Interviewer: We start with a nanobody against an MmcQ/YjbR family DNA-binding protein from Hyphomonadaceae.

The target is: MIRPDKLRAVALSFPHAIEKPHFEWASFRVDVPKGKIFCTLPPHHEFSNVFLTLEEQAMLVEAEPDIFFKVPNKWGDKGATSIRLAACDEPTLRSALAMSWRHAAPAKYHDALKP

The starting design is: QVQLQESGGGLVQPGGSLRLSCAASGFNEGINAMYWVRQAPEKGLEWVSTIYLGNNRKYYKDSVKGRFTVSRDNAKNTLYLQMNSLKPEDAAQYYCATAEITEDSATYYRGQGTQVTVSS

The two are predicted to dock like this:
Amino acid sequence: MIRPDKLRAVALSFPHAIEKPHFEWASFRVDVPKGKIFCTLPPHHEFSNVFLTLEEQAMLVEAEPDIFFKVPNKWGDKGATSIRLAACDEPTLRSALAMSWRHAAPAKYHDALKP
Amino acid sequence: QVQLQESGGGLVQPGGSLRLSCAASGFNEGINAMYWVRQAPEKGLEWVSTIYLGNNRKYYKDSVKGRFTVSRDNAKNTLYLQMNSLKPEDAAQYYCATAEITEDSATYYRGQGTQVTVSS
């Protein structure tokens, strides 16, 4: 079970991460030139979204179908993936967010994310 | 351009019912859900309900579960909120809303709203 405050704390722990809240909505962005959004949290708080490659999406959905599912739209067809927060734990969340963060951050910033 | 127009508000007694409508147009491929939000005087915006357009999944704030039902007409791109067993605390300006969230940006849209008043 991942509560919204835990999700927020984990997302903001990534290098250059900032939150863009809009009432009960949130997006989390890499705040550098050409940085992108790597995580979103809809108002219902049932799941969070990340942006993965098709290979990463397929791997996670097959391995942990209770946790991960494809977003049911064209962004899901391009790798946008939902995380069921009630079924997730912090290590799994952090791993998925790290994948999405690496795609959102230009390569020159990747050394900031240490093992 | 995304356009949202709410209607169906009015004055009702406690325990009464209203059905709100939202006429929507100009949606793009980055939009997959619609929301009902509300605002009482001197209060912030409060989420009420979500419906996902692709799979028709529905979510409700706990305080309205069992009393409110969100639905849509796929052919007309119209969102509805059936509100039953209305309480004084449900009195608010009700807005339909949506968001376009991509890797590059997040844009939020809402209409001008429709007023629901519950007499005491």

How does it sit?

Designer: All structures and binding effects here are predictions, with no binder made or tested. Numbering is sequential along each chain, without an antibody scheme.

The binder's framework residues Val37 and Leu45 meet target Phe23, while binder Trp47 lies against target Glu24, Pro43 and His44. In CDR2, Tyr52 and Tyr59 gather around that same histidine. CDR1 touches the target's Trp25, Pro43 and Asn73, and CDR3 stretches from the target's His22 and Trp25 to its Lys36 and Trp75.

Interviewer: What does Tyr108Phe in CDR3 do?

Designer: It gives a large predicted gain and is carried forward. The tyrosine rests against target His22 and Trp25; phenylalanine keeps both and adds Phe23. Binder Tyr35 and Trp47 also reach target Phe23, though Leu45 lets go and some CDR3 contacts lapse. Shedding the hydroxyl probably lets the ring settle better into this aromatic patch.

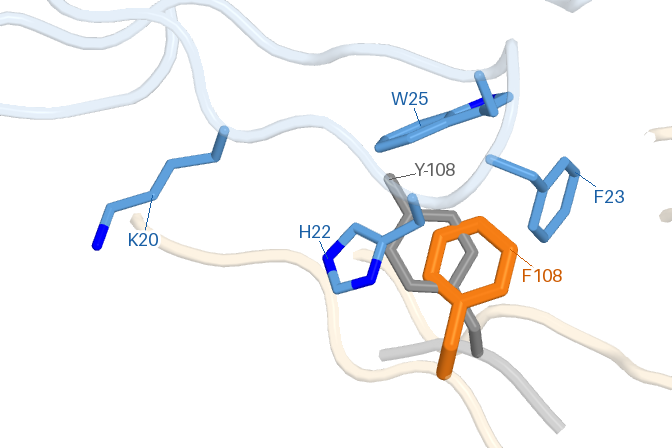
Tyr108Phe, with the old side chain gray, the new one orange, and target Lys20, His22, Phe23 and Trp25 blue. Dashes in these pictures mark polar contacts in a single prediction; the description keeps to bonds found in a majority of the models.

Interviewer: And Glu103Leu, in the same loop?

Designer: The prediction is essentially unchanged, so glutamate stays. Leucine gives up a salt bridge to target Lys36 and a backbone hydrogen bond to Ile37, while keeping target Trp75 and picking up Phe51. That nonpolar contact, and a new salt bridge from binder Lys61 to target Glu24, may offset the losses.

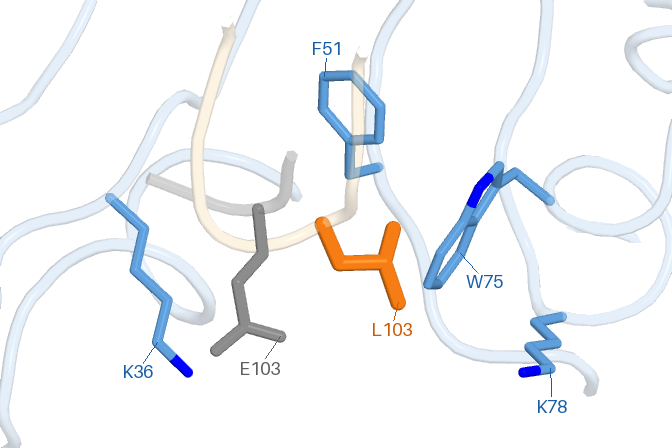
Glu103Leu beside target Lys36, Phe51, Trp75 and Lys78.

Interviewer: How does Tyr59Arg in CDR2 fare?

Designer: It brings a large predicted loss. Tyrosine lies against target His44 and Glu46. Arginine might seem a natural partner for that glutamate, but it cannot be placed reliably, so no new contacts are available to explain the result.

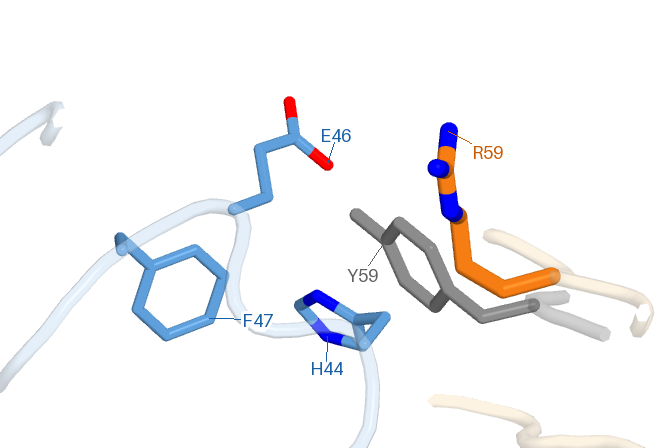
Tyr59Arg with target His44, Glu46 and Phe47.

Interviewer: What about Phe108Leu?

Designer: A large loss is predicted. Leucine holds on to target Phe23 but no longer reaches His22 or Trp25. Being hydrophobic seems insufficient here; spanning the patch probably takes a broad, flat ring.

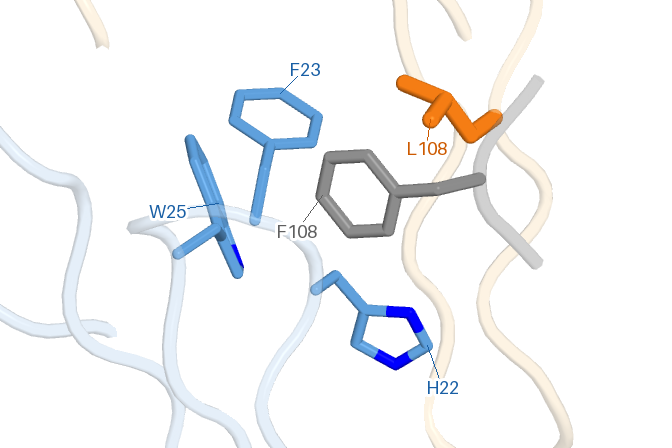
Phe108Leu near target His22, Phe23 and Trp25.

Interviewer: What comes of Ser105Trp in CDR3?

Designer: That is a predicted loss. Serine only grazes target Ile37, and tryptophan does no more despite its bulk. Elsewhere, a salt bridge between binder Glu29 and target Lys74 disappears, which may contribute.

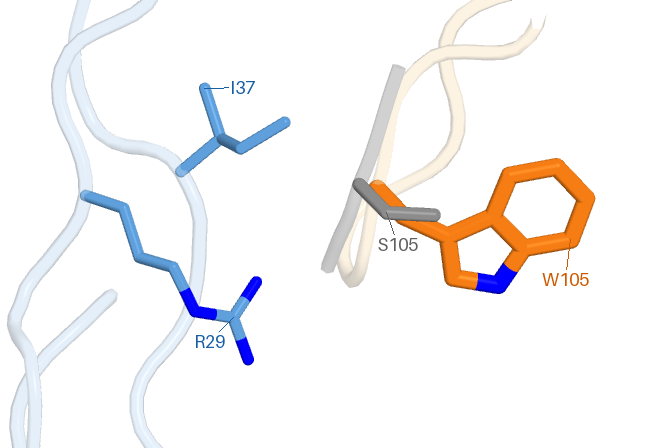
Ser105Trp alongside target Arg29 and Ile37.

Interviewer: And Glu103Thr?

Designer: A predicted gain makes this the best design so far. Threonine keeps the backbone hydrogen bond to target Ile37 and fits against Lys36 and Phe51. Binder Asp104 takes over the salt bridge to that lysine. Target Trp75, no longer touching position 103, gains a hydrogen bond from the backbone of binder Ile101 and contact with binder Thr102. The shorter side chain apparently helps its neighbours settle.

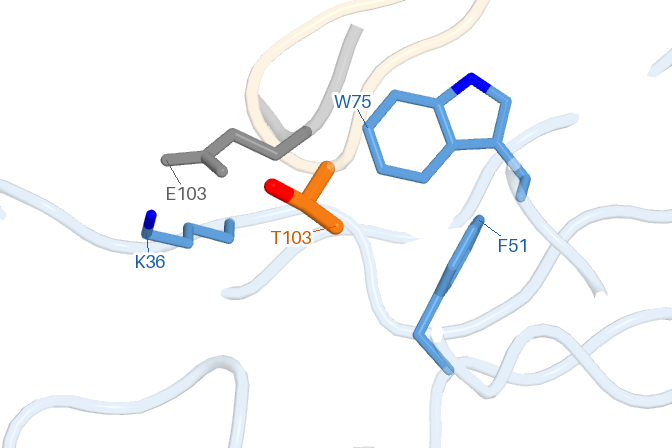
Glu103Thr with target Lys36, Phe51 and Trp75.

Interviewer: From there, what does Thr103Tyr do?

Designer: It comes out as a predicted loss. Tyrosine has the same target partners, Lys36, Ile37 and Phe51, but binder Ile101 loses its backbone hydrogen bond to target Trp75. Accommodating the ring may shift the loop.

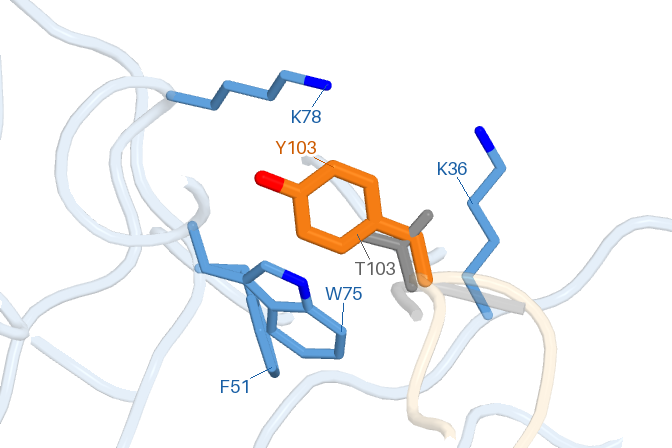
Thr103Tyr among target Lys36, Phe51, Trp75 and Lys78.

Interviewer: How about Thr103Val?

Designer: The predicted loss is large, although valine resembles threonine in shape and preserves its contacts. Backbone hydrogen bonds vanish elsewhere, from binder Ile101 to target Trp75 and from binder Trp47 to target Glu24. Since valine has a methyl in place of the hydroxyl, that polar group may matter, though the contacts don't show how.

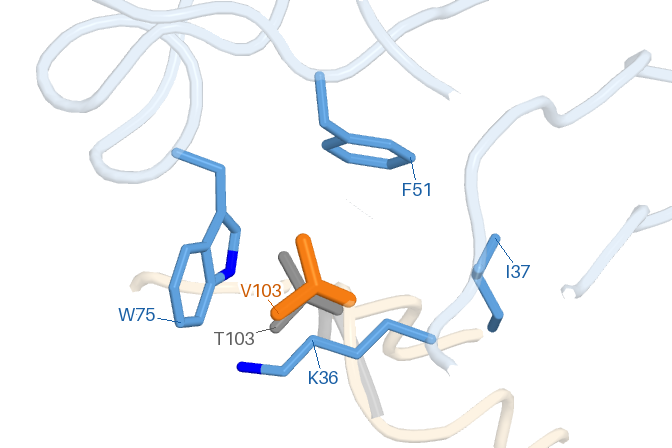
Thr103Val beside target Lys36, Ile37, Phe51 and Trp75.

Interviewer: What does Phe108Leu do with Thr103 in place?

Designer: Again, a large predicted loss. Leucine keeps only target Phe23, dropping His22 and Trp25, and binder Tyr35 and Trp47 also part from that phenylalanine. New hydrogen bonds from CDR1 to target Trp25, Asn73 and Lys74 apparently cannot make up for the aromatic packing.

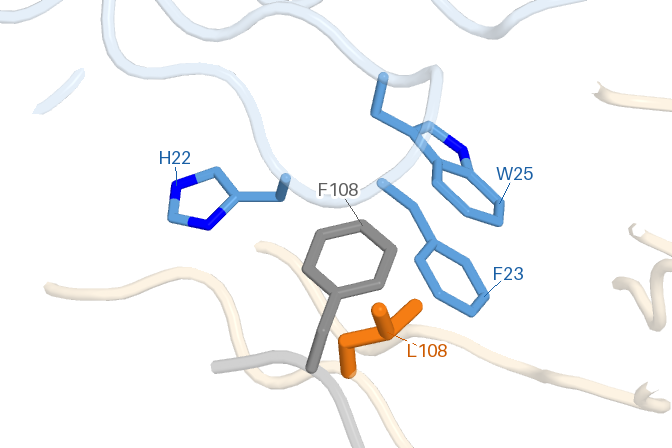
Phe108Leu with target His22, Phe23 and Trp25.

Interviewer: And Gly54Leu in CDR2?

Designer: This substitution produces a large predicted loss. Glycine just brushes target Pro72, and leucine makes fuller contact, but the bond between binder Ile101 and target Trp75 goes. Glycine permits backbone shapes that other residues resist, and the loop may need that freedom.

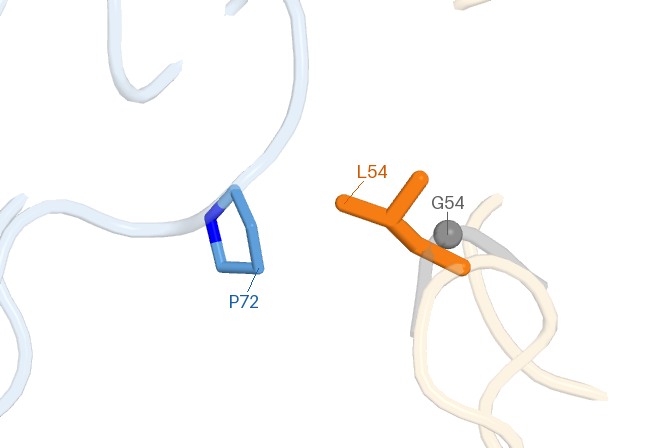
Gly54Leu next to target Pro72.

Interviewer: What happens with Thr103Trp?

Designer: The design shows a large predicted loss. Tryptophan retains target Ile37 and Phe51 and adds Leu52 and Trp75, but leaves Lys36, while binder Tyr35 loses target Phe23. As with tyrosine, a big ring may be awkward here, however much surface it touches.

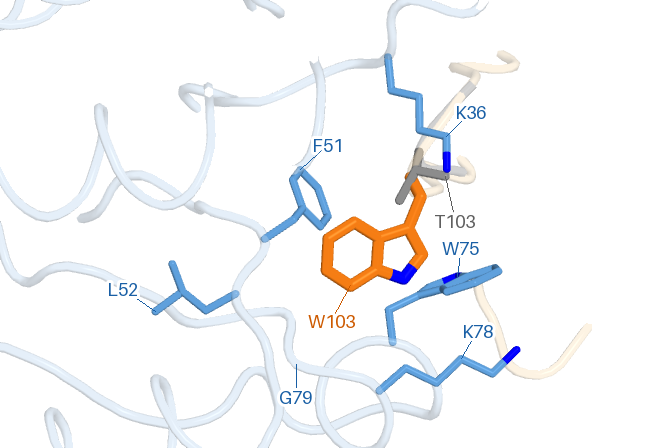
Thr103Trp amid target Lys36, Phe51, Leu52 and Trp75.

Interviewer: How does Tyr35Phe in CDR1 turn out?

Designer: As a large predicted loss. Either ring meets target Phe23, but binder Trp47 loses that residue as binder Leu45 gains it. The backbone hydrogen bonds to target Glu24 and Trp75 also go. The hydroxyl may help position the surrounding interface, although it has no direct target partner in the best design so far.

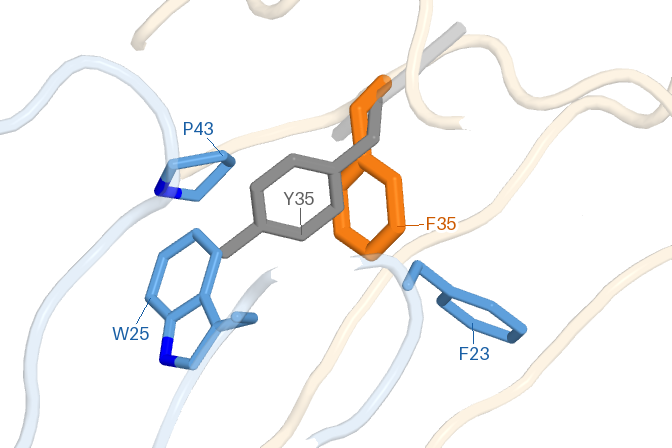
Tyr35Phe near target Phe23, Trp25 and Pro43.

Interviewer: And Gly30Asn, also in CDR1?

Designer: The predicted gain is large, and this becomes the best design so far. Glycine scarcely reaches target Trp75, whereas asparagine forms a hydrogen bond with it. Binder Thr103 now touches that tryptophan too. A small polar side chain seems to let CDR1 secure a residue that CDR3 already holds.

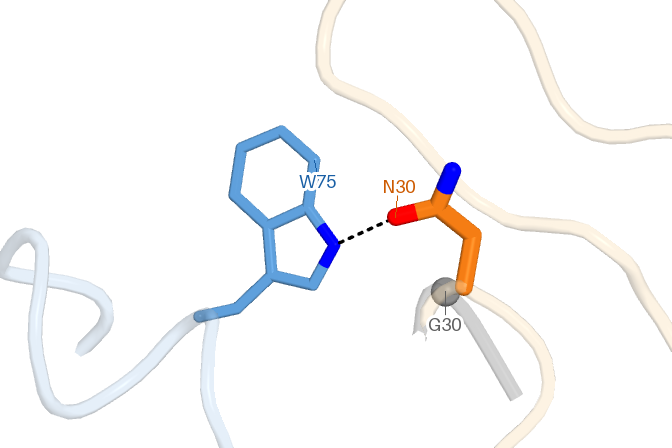
Gly30Asn beside target Trp75.

Interviewer: What does Thr102Ile in CDR3 do to that design?

Designer: It causes a large predicted loss. Threonine sits against target Trp75, while isoleucine only skims it and Ile37. Binder Asn30 and Ile101 both lose their hydrogen bonds to the tryptophan, and binder Thr103 leaves target Phe51. A larger, nonpolar side chain probably unsettles this whole corner.

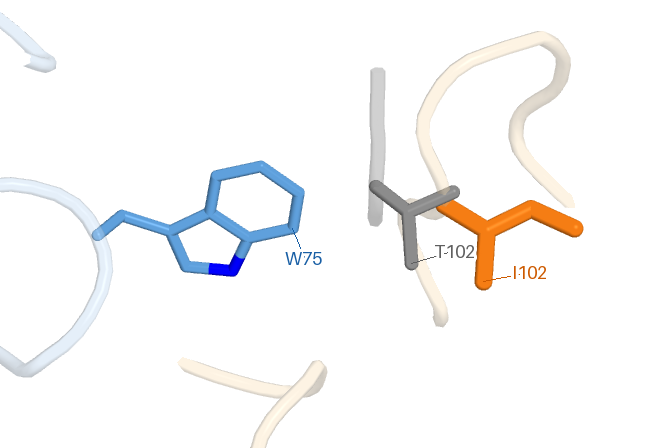
Thr102Ile with target Trp75.

Interviewer: And Thr102Phe?

Designer: A loss is predicted here too. Phenylalanine likewise makes only glancing contact with target Ile37 and Trp75. Binder Asn32, Ile101 and Thr103 come away from target Asn73, Trp25 and Phe51, respectively. Both replacements suggest that threonine's small size or its polarity suits this position.

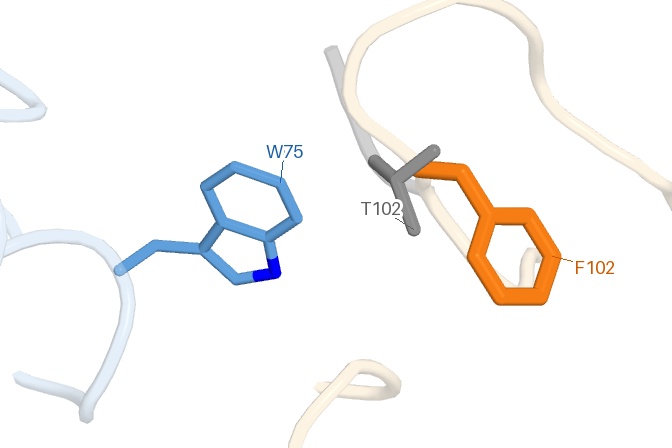
Thr102Phe alongside target Trp75.

Interviewer: What about Tyr59Asn?

Designer: The result is a large predicted loss. Asparagine still touches target His44 and trades packing against Glu46 for a hydrogen bond. However, CDR3 loses contacts with target Arg29, Phe51 and Trp75. Given the arginine result, the tyrosine ring seems more useful than a polar partner for that glutamate.

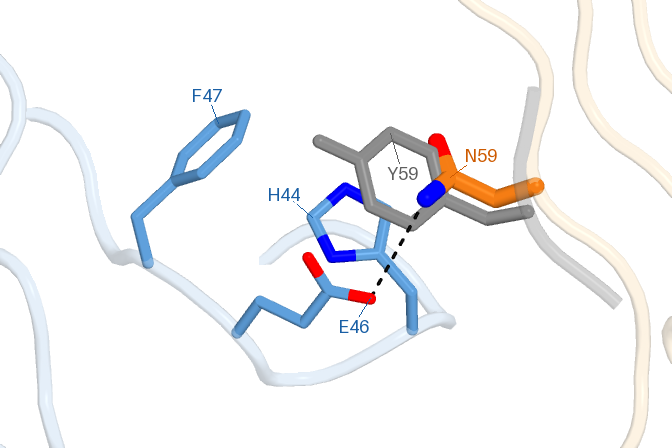
Tyr59Asn near target His44, Glu46 and Phe47.

Interviewer: How does Tyr52Phe in CDR2 fare?

Designer: It carries a large predicted loss. Tyrosine hydrogen-bonds to target His44 and nestles against it and Phe47. Phenylalanine cannot make that bond and hardly meets either residue, suggesting that the hydroxyl anchors the ring.

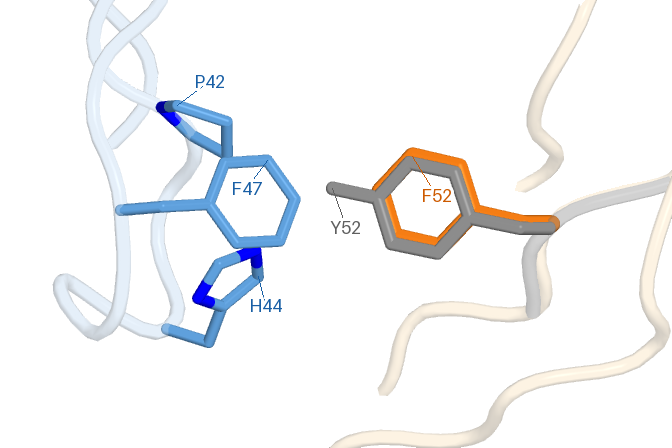
Tyr52Phe with target Pro42, His44 and Phe47.

Interviewer: Which design is best overall?

Designer: Gly30Asn/Glu103Thr/Tyr108Phe, which shows a large predicted gain over the start and has a confidently modelled interface.

Its sequence is: QVQLQESGGGLVQPGGSLRLSCAASGFNENINAMYWVRQAPEKGLEWVSTIYLGNNRKYYKDSVKGRFTVSRDNAKNTLYLQMNSLKPEDAAQYYCATAEITTDSATFYRGQGTQVTVSS

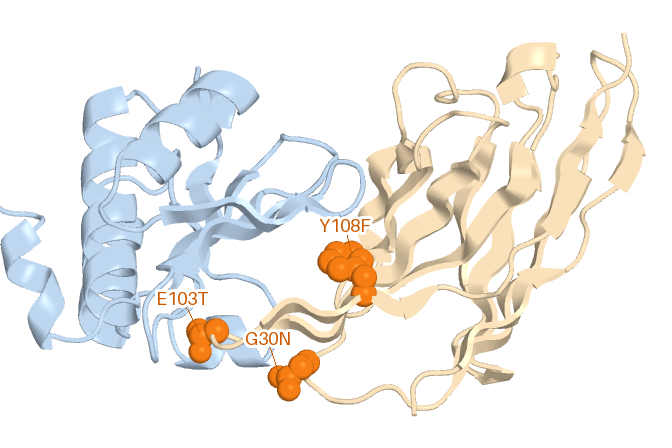
The whole final complex, with the target pale blue, the binder pale orange and the Gly30Asn/Glu103Thr/Tyr108Phe side chains as orange spheres.

Interviewer: So what does this target want from a binder?

Designer: The predictions favor aromatic packing over the target's His22, Phe23 and Trp25, with phenylalanine at binder position 108 supported by Tyr35, Val37 and Trp47. Around target His44 they favor tyrosines at binder positions 52 and 59, the former supplying a hydrogen bond.

At target Trp75 they favor compact polar side chains, namely binder Asn30, Thr102 and Thr103, together with the backbone of Ile101. Binder Thr103 also pairs its backbone with target Ile37, while binder Asp104 supplies the negative charge for target Lys36.

They disfavor leucine at binder positions 54 and 108, arginine or asparagine at 59, big rings at 102, 103 and 105, and nonpolar replacements for either threonine. Hydroxyls need judging site by site: removing one gives a predicted gain at 108, but a predicted loss at 35 and 52.